# Fitting a nanobody to a PqqD family protein

A phenylalanine on one strand of the target, a PqqD family protein from Bacillaceae, is the landmark of this site. The starting nanobody meets it with its framework, CDR2 and CDR3 at once. Around it lie hydrophobic strand residues, a cluster of acidic side chains and a neighboring helical surface.

Target sequence: MNIKLNKDLIVFEEDEEILLINMKENTFHSLDSISSIIWNKIEEYKQVDDVIKFISENSDGEKKIIRKDITEFIYNLEKVGVIEIDEKV

Starting nanobody: QVQLVESGGGLVQPGGSLRLSCAASGFSLSSSDFLAMGWFRQAPGQGLEAVAAILGSSDRTYYADSVKGRFTISRDNSKNTLYLQMNSLRAEDTAVYYCAARRRRRGYLSTGFDYWGQGTLVTVSS

Predicted complex (target, then binder):
Amino acid sequence: MNIKLNKDLIVFEEDEEILLINMKENTFHSLDSISSIIWNKIEEYKQVDDVIKFISENSDGEKKIIRKDITEFIYNLEKVGVIEIDEKV
Amino acid sequence: QVQLVESGGGLVQPGGSLRLSCAASGFSLSSSDFLAMGWFRQAPGQGLEAVAAILGSSDRTYYADSVKGRFTISRDNSKNTLYLQMNSLRAEDTAVYYCAARRRRRGYLSTGFDYWGQGTLVTVSS
């Protein structure tokens, strides 16, 4: 699954939090410090499975629950128009 | 408890200038809890359009393409007030202008603005 960032997205980081802004779509979103870490890997890997693998391998929780939570977060980013996911499976 | 009050709208000729003000009460623009403020507008028969935004402690600003180079967003923390300087006004800038404020929220993904003013009308007409 490949991830494409919305071409009009503005990404601004301050104090371990990220703002995601699209002036054309009139959207403003914020990510807390935990989801900002996930976002940084989304930007780096642009691949769903690579992001989930990294977070799962670097977290202390149950891996099945972590995979579920990260997957839901990534789909919520697509739902609000910040990213596009190719082949949603 | 939290209020945003816009002022400075009115009738102006094309090429003219106006400065809009948004006085905030019930929270501080200098607070570490403050995240962003913005100006939005709604022209007759149109949806809401983001015009300009200013972010927290960094004073980072962003503008819609239609106003870039003509409008300037700024704030004065000592007066707890957000400004929009509008220069080189055009007929298409005619709209009701709203200010909005965003506080930090809990959660992995949080959307939108928390507080909105009631708006101030700007009419650009010869």
């Amino acid at each position: 699954m490949n991830i494409k960032l919305n071409k009009d997205l503005i990404v601004f980081e301050e104090d371990e939090e990220i703002l995601l802004i699209n002036m054309k779509e009139n959207t403003f979103h914020s990510l807390d410090s935990i989801s900002s870490i996930i976002w940084n890997k989304i930007e780096e890997y642009k691949q769903v499975d690579d992001v989930i693998k990294f977070i799962s391998e670097n977290s202390d929780g149950e891996k099945k629950i972590i995979r579920k939570d990260i997957t839901e977060f990534i789909y919520n980013l697509e739902k609000v128009g910040v990213i596009e996911i190719d082949e949603k499976v | 408890q939290v209020q945003l009050v816009e002022s400075g709208g009115g009738l102006v000729q094309p090429g003219g200038s106006l400065r809009l003000s948004c006085a905030a009460s019930g929270f501080s623009l200098s607070s570490s809890d403050f995240l962003a403020m913005g100006w939005f507008r709604q022209a007759p028969g149109q949806g809401l359009e983001a015009v300009a935004a200013i972010l927290g402690s960094s004073d980072r600003t962003y503008y819609a393409d239609s106003v870039k180079g003509r409008f300037t967003i700024s704030r004065d923390n000592s007066k707890n007030t957000l400004y929009l300087q509008m220069n080189s006004l055009r007929a298409e800038d005619t709209a009701v202008y709203y200010c909005a404020a965003r506080r930090r929220r809990r959660g992995y993904l949080s959307t939108g603005f928390d507080y909105w003013g009631q708006g101030t009308l700007v009419t650009v007409s010869s």

All structures and effects on binding described here are computed, and none has been checked by experiment. Residues are numbered sequentially along each chain, without an antibody numbering scheme.

The landmark is target Phe28. Binder Phe40, Ala53 and Phe113 rest against it, while binder Gly112 and Ser110 form backbone hydrogen bonds with target Phe28 and Ser30, respectively. Each variant edits the binder and is compared with its parent, the best design up to that point.

## 1. Ser58Asp

Ser58Asp ranks worse than the starting design and is dropped. In CDR2, the serine only grazes target Phe12 and Glu14, and the aspartate keeps just the faint contact with Phe12. A negative charge may be unwelcome so near the target's glutamate, especially when it gains no partner of its own.

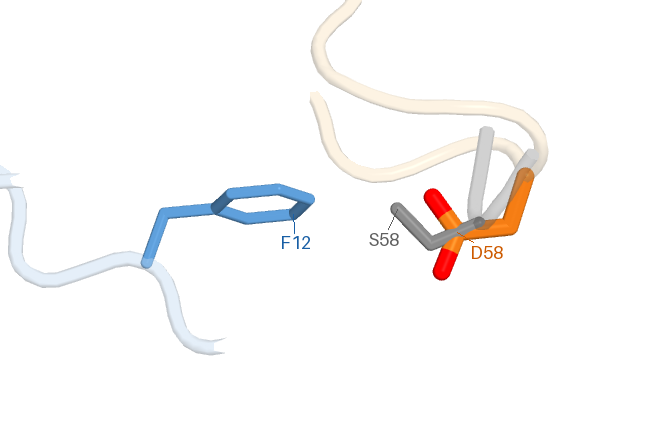
Ser58Asp beside target Phe12, with the old binder laid onto the new pose, the old side chain in gray, the new one in orange and the target in blue. Dashes in these pictures mark polar contacts in a single prediction; a bond that most other predictions lack is treated as absent in the text.

## 2. Tyr108Arg

Tyr108Arg ranks far better and becomes the parent. The CDR3 tyrosine lies against target Ile34, Ser35 and Phe73. Arginine retains the contact with Phe73, hydrogen-bonds to Ser35, and adds a salt bridge to target Asp69 and a backbone pairing with target Asp32. It probably suits this spot because its long stem can cover an aromatic ring while its charged tip reaches an acid.

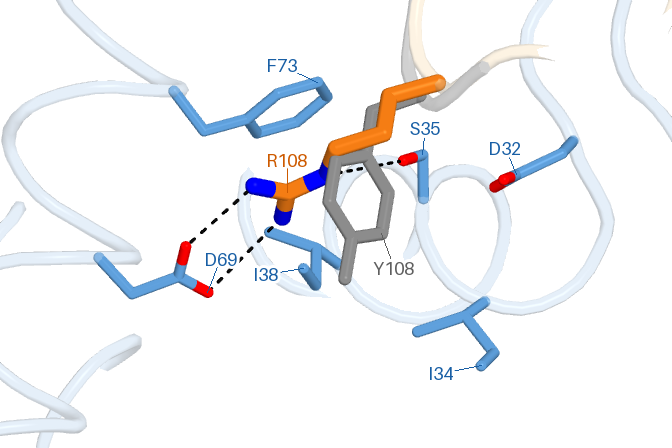
Tyr108Arg among target Asp32, Ile34, Ser35, Asp69 and Phe73.

## 3. Gly56Gln/Ser57Asn/Leu109His/Phe113Leu

The variant Gly56Gln/Ser57Asn/Leu109His/Phe113Leu ranks far worse and is discarded. In the parent, binder Gly56 and Ser57 sit by target Glu14, binder Phe113 meets target Phe28, and binder Leu109 nestles among target His29, Leu31, Asn76, Leu77 and Val80. The variant cannot be placed reliably on the target, so its contacts are unknown. A polar histidine in that largely hydrophobic patch is a plausible liability, but no single edit can be blamed.

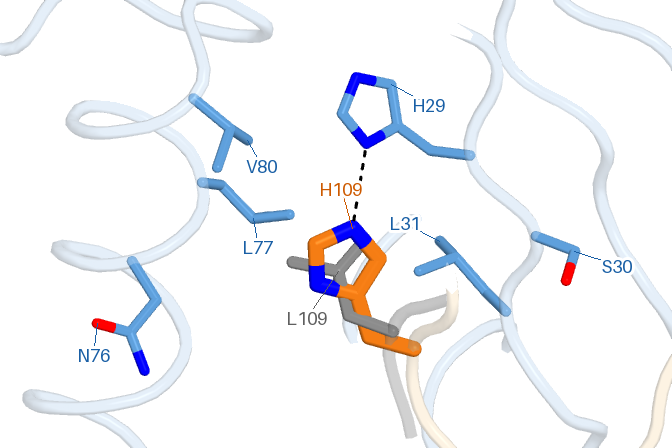
Leu109His with target His29, Leu31, Asn76, Leu77 and Val80.

## 4. Ser57Glu/Tyr62Asp/Arg104Lys/Arg108Leu

Together, Ser57Glu/Tyr62Asp/Arg104Lys/Arg108Leu are predicted to destabilize the complex, so the parent stays. Binder Glu57 brings a like charge close to target Glu14, and binder Asp62 loses the tyrosine's contact with target Met23. In CDR3, Lys104 keeps the salt bridge to target Asp15 but loses the one to Glu17. Binder Leu108 still covers target Phe73 but cannot pair with Asp69.

The edits make the binder more negative against an acidic surface, which may explain the result, although their effects cannot be separated.

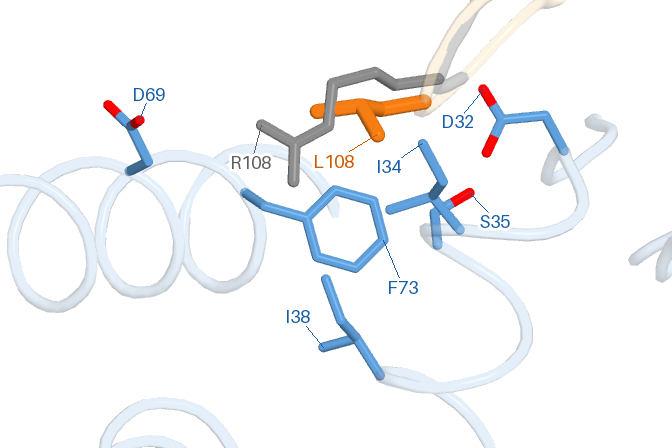
Arg108Leu near target Asp32, Ile34, Ser35, Asp69 and Phe73.

## 5. Gly56Ser

With Gly56Ser the design ranks worse, and glycine is retained. This CDR2 glycine brushes target Glu14, whereas serine finds no lasting contact. The contacts say little here, though the loop may prefer a backbone shape that comes more easily to glycine.

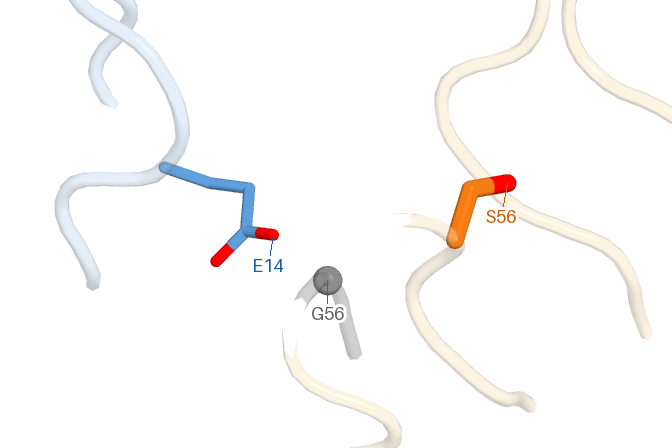
Gly56Ser next to target Glu14.

## 6. Gly107Pro

Gly107Pro is predicted to be severely damaging to this parent and is set aside. Either residue at this CDR3 position only skims target Asp32. Elsewhere, binder Arg60 leaves target Phe12, while binder Ala50 gains contact with target Phe28 and binder Arg108 adds a backbone hydrogen bond to target Asp32. Proline restricts the backbone, but these mixed changes do not explain so large a loss.

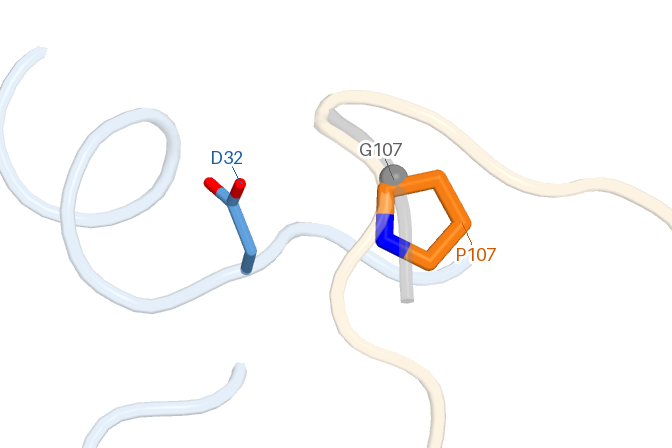
Gly107Pro beside target Asp32.

## 7. Arg108Glu

Arg108Glu ranks far worse, leaving arginine in place. The salt bridge to target Asp69 disappears, along with the contacts to target Phe73, Asp32 and Ser35. The binder shifts, and the glutamate's backbone pairs with target Ser30 instead. This isolated charge reversal supports the inference that position 108 benefits from complementing the target's aspartate.

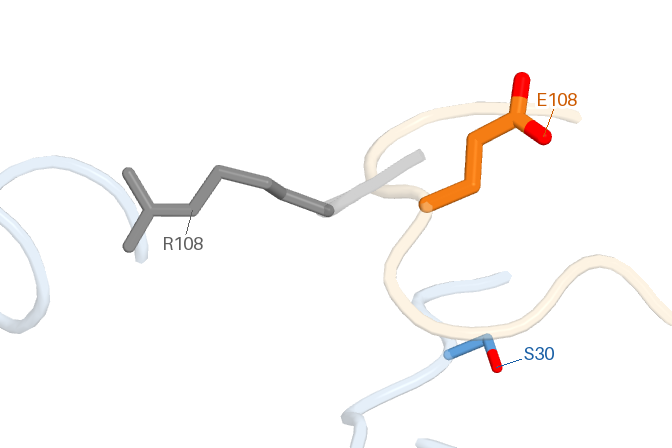
Arg108Glu and target Ser30, with the old binder laid onto the new pose.

## 8. Arg102Met

Arg102Met is predicted to stabilize the complex and is carried forward. The CDR3 arginine hydrogen-bonds to target Ser30, whereas methionine settles against target Leu19 and Phe28. Binder Arg106 takes over the bond to target Ser30, and binder Arg105 gains a backbone hydrogen bond to target Glu17. A flexible nonpolar side chain seems a better match for this hydrophobic strand surface, with another residue supplying the polar contact.

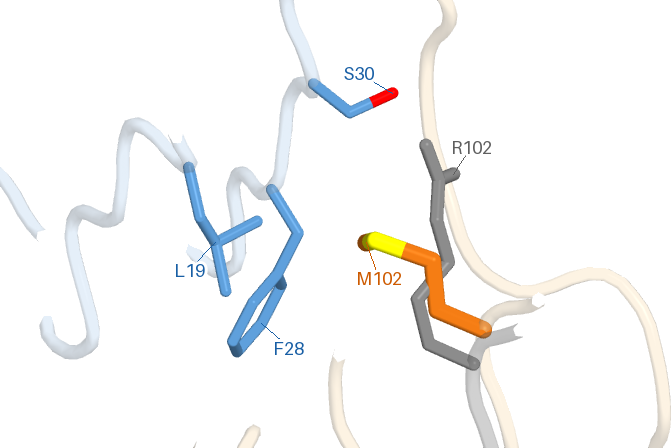
Arg102Met with target Leu19, Phe28 and Ser30.

## 9. Leu35Phe/Ser58Tyr/Gly107Val/Arg108Lys

Leu35Phe/Ser58Tyr/Gly107Val/Arg108Lys ranks far worse than the new parent and is rejected. In CDR1, Phe35 extends the leucine's contact with target Leu19 to Phe12, Glu17, Ile18 and Ser30. Binder Tyr58 hardly engages the target, and binder Val107 pairs its backbone with target Asp32.

Binder Lys108 keeps the positive charge yet loses target Asp69 and Phe73, so charge alone does not reproduce arginine's contacts here. That loss may outweigh the gains, but the variant does not isolate it.

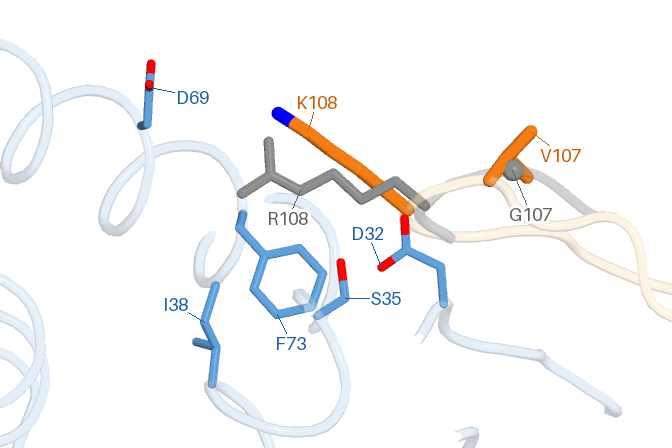
Arg108Lys and Gly107Val near target Asp32, Ser35, Asp69 and Phe73.

## 10. Phe34Ile

Phe34Ile is predicted to be tolerated, ranking about level with the parent, which stays. Neither side chain at this CDR1 position makes a persistent contact with the target. Some CDR3 contacts rearrange, with no evident net effect.

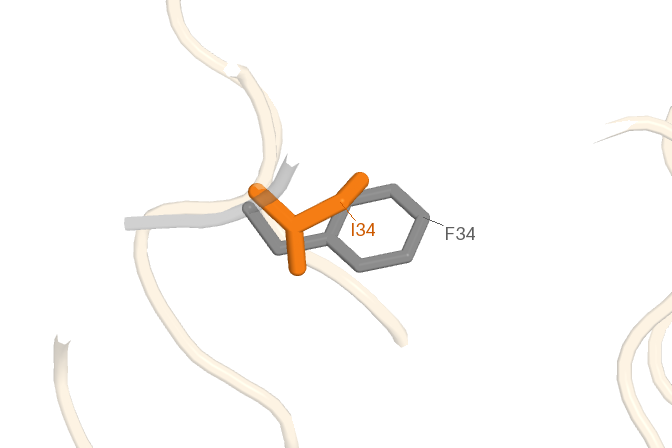
Phe34Ile, with no target residue close enough to be drawn.

## 11. Leu55Arg

Leu55Arg is predicted to destabilize the complex greatly and is not kept. The CDR2 leucine sits on target Phe12, Leu19 and Ile21. Arginine gives up Ile21 and forms a salt bridge with target Glu14, but binder Arg104 loses its own bridge to that glutamate and binder Ser57 loses its backbone bond to it. The new charge appears to displace existing partners while intruding on a hydrophobic patch. A new salt bridge therefore need not be a net gain.

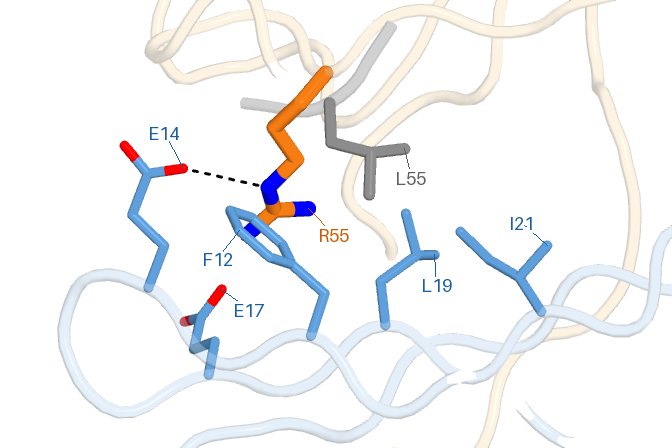
Leu55Arg among target Phe12, Glu14, Leu19 and Ile21.

## 12. Phe34Ile/Leu35Phe/Arg60Ser/Gly107Pro

The combination Phe34Ile/Leu35Phe/Arg60Ser/Gly107Pro is predicted to be advantageous, and all four edits pass into the parent. Binder Phe35 again spreads beyond target Leu19 to Phe12, Glu17, Ile18 and Ser30. Binder Ile34 stays off the interface, binder Ser60 touches target Phe12 as arginine does, and binder Pro107 remains at the fringe of target Asp32.

The broader aromatic contact is an attractive explanation, but no variant tests it alone. Both Leu35Phe and Gly107Pro also appear in variants that rank far worse, so an edit's value seems to depend on the sequence around it.

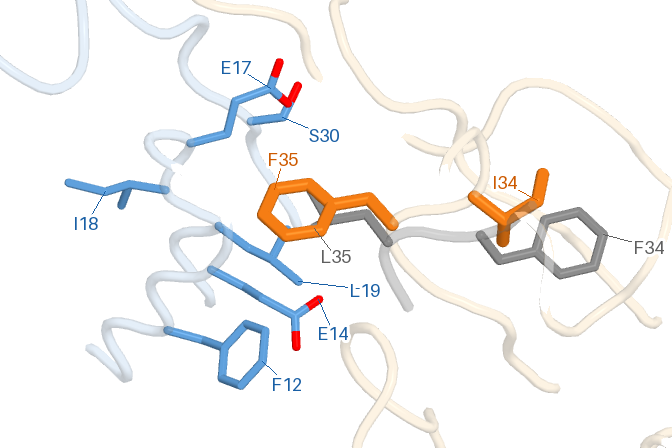
Leu35Phe and Phe34Ile with target Phe12, Glu17, Ile18, Leu19 and Ser30.

## 13. Leu55Val

Leu55Val leaves the ranking essentially unchanged, and the parent keeps leucine. The shorter valine still meets target Phe12 and Leu19 but no longer reaches Ile21. Set beside the arginine variant, this suggests that nonpolar character matters more at binder position 55 than exact length.

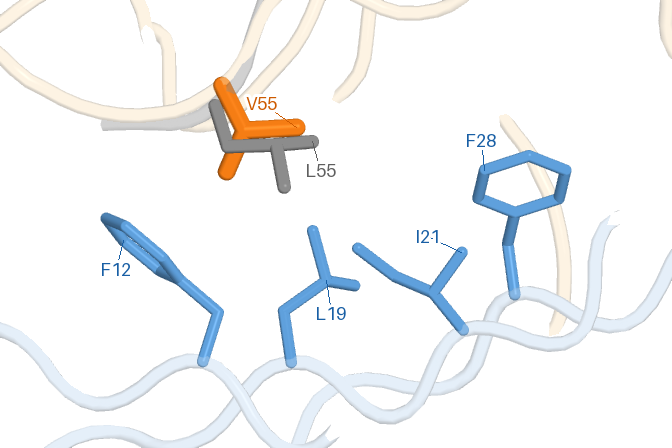
Leu55Val near target Phe12, Leu19, Ile21 and Phe28.

## 14. Pro107Asn

Pro107Asn ranks far worse, so proline remains. Both residues make only glancing contact with target Asp32, but the binder's adjacent arginines lose hydrogen bonds: Arg105 to target Glu17, Arg106 to target Ser30 and Arg108 to target Asp32. In this parent, proline may hold CDR3 in a shape that presents its neighbors well. Its poor showing in variant 6 warns against treating that as a general rule.

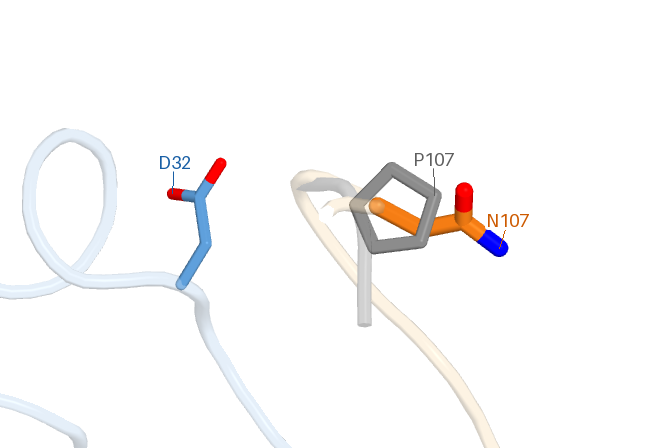
Pro107Asn beside target Asp32.

## 15. Ser57Asn

Ser57Asn ranks about the same as the parent and is not adopted. Asparagine preserves the backbone hydrogen bond to target Glu14 but loses the one made by the serine side chain. That side-chain bond therefore looks dispensable in this setting.

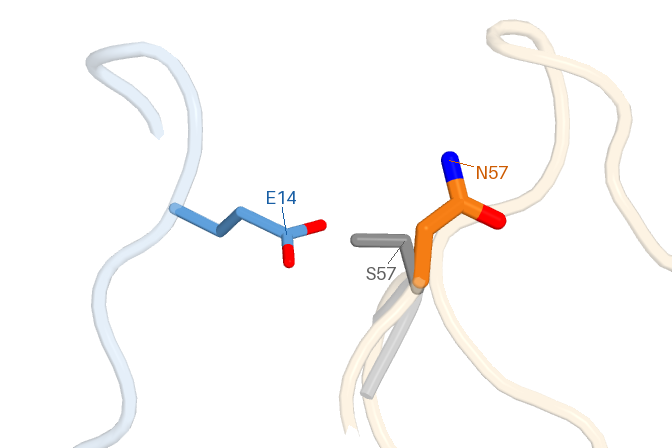
Ser57Asn next to target Glu14.

## 16. Phe35Arg

Phe35Arg is predicted to be highly damaging, and the parent stands. Arginine forms a salt bridge with target Glu17 and still touches Leu19, but abandons the ring's contacts with target Phe12, Ile18 and Ser30. Binder Arg104 and Arg105 also lose bonds to target Glu14 and Glu17, respectively. As at position 55, a new charge pair seems a poor trade for nonpolar packing and established polar contacts.

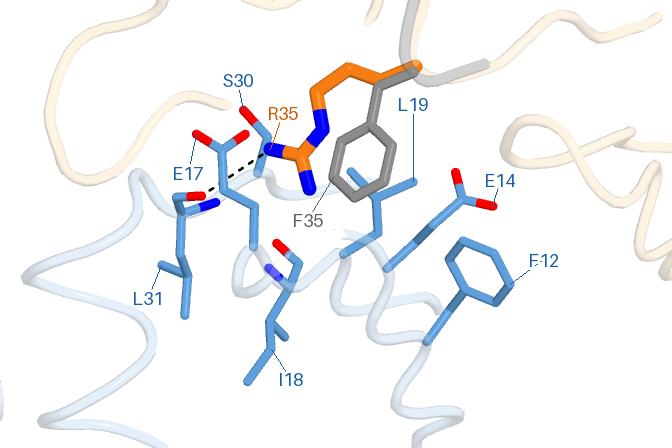
Phe35Arg among target Phe12, Glu17, Ile18, Leu19 and Ser30.

## 17. Leu109Trp

Leu109Trp ranks worse and is left out. Tryptophan keeps the leucine's partners, reaches target Phe73 and adds a hydrogen bond to target His29. Elsewhere, framework contacts rearrange, binder Phe35 loses target Ser30, and binder Tyr62 loses target Ile21. The bulky ring may gain its local contacts at the expense of the wider fit.

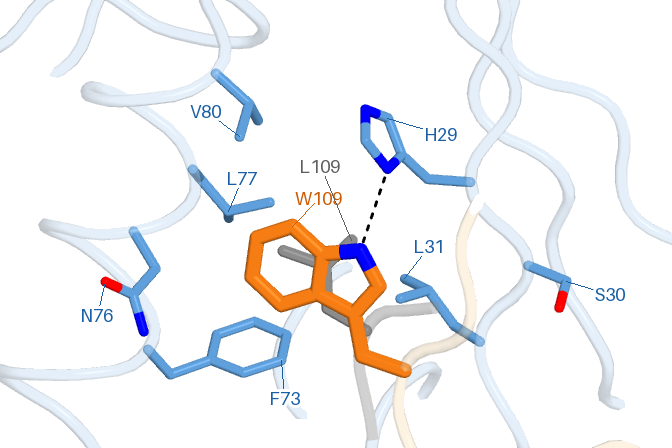
Leu109Trp with target His29, Leu31, Phe73, Asn76, Leu77 and Val80.

## What this target wants from a binder

The best design overall is variant 12, which ranks far better than the start and has a confidently predicted interface. It carries Phe34Ile/Leu35Phe/Arg60Ser/Arg102Met/Gly107Pro/Tyr108Arg.

Final sequence: QVQLVESGGGLVQPGGSLRLSCAASGFSLSSSDIFAMGWFRQAPGQGLEAVAAILGSSDSTYYADSVKGRFTISRDNSKNTLYLQMNSLRAEDTAVYYCAAMRRRRPRLSTGFDYWGQGTLVTVSS

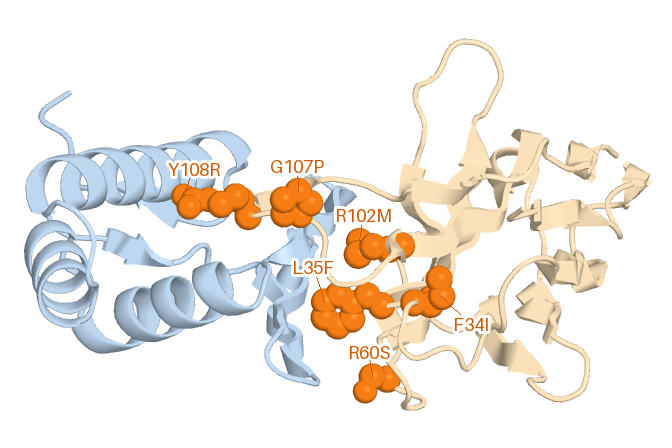
The whole final complex, with the target in pale blue, the binder in pale orange and the side chains that differ from the start as orange spheres.

The predictions most clearly favor arginine at binder position 108, where it spans target Phe73 and Asp69. On the strands around target Phe12, Leu19 and Phe28, they favor nonpolar binder side chains: methionine at 102, leucine or valine at 55, and phenylalanine at 35 in the final background. At binder position 109, leucine is preferred to tryptophan against the target helix.

In the modeled interface, binder Ser110 and Gly112 keep their backbone pairing with target Ser30 and Phe28, and binder Tyr62 and Phe113 add aromatic packing on the target's strands. Binder Ser57, Arg104 and Arg105 attend to the target's acidic Glu14 and Glu17.

The predictions argue against acidic side chains near target Glu14 or Asp69, against arginine at binder positions 35 and 55, and against serine in place of binder Gly56. Binder position 107 calls for particular care: it has little direct contact with the target, yet changing it can be very costly, and proline is favored there only in the company of other edits.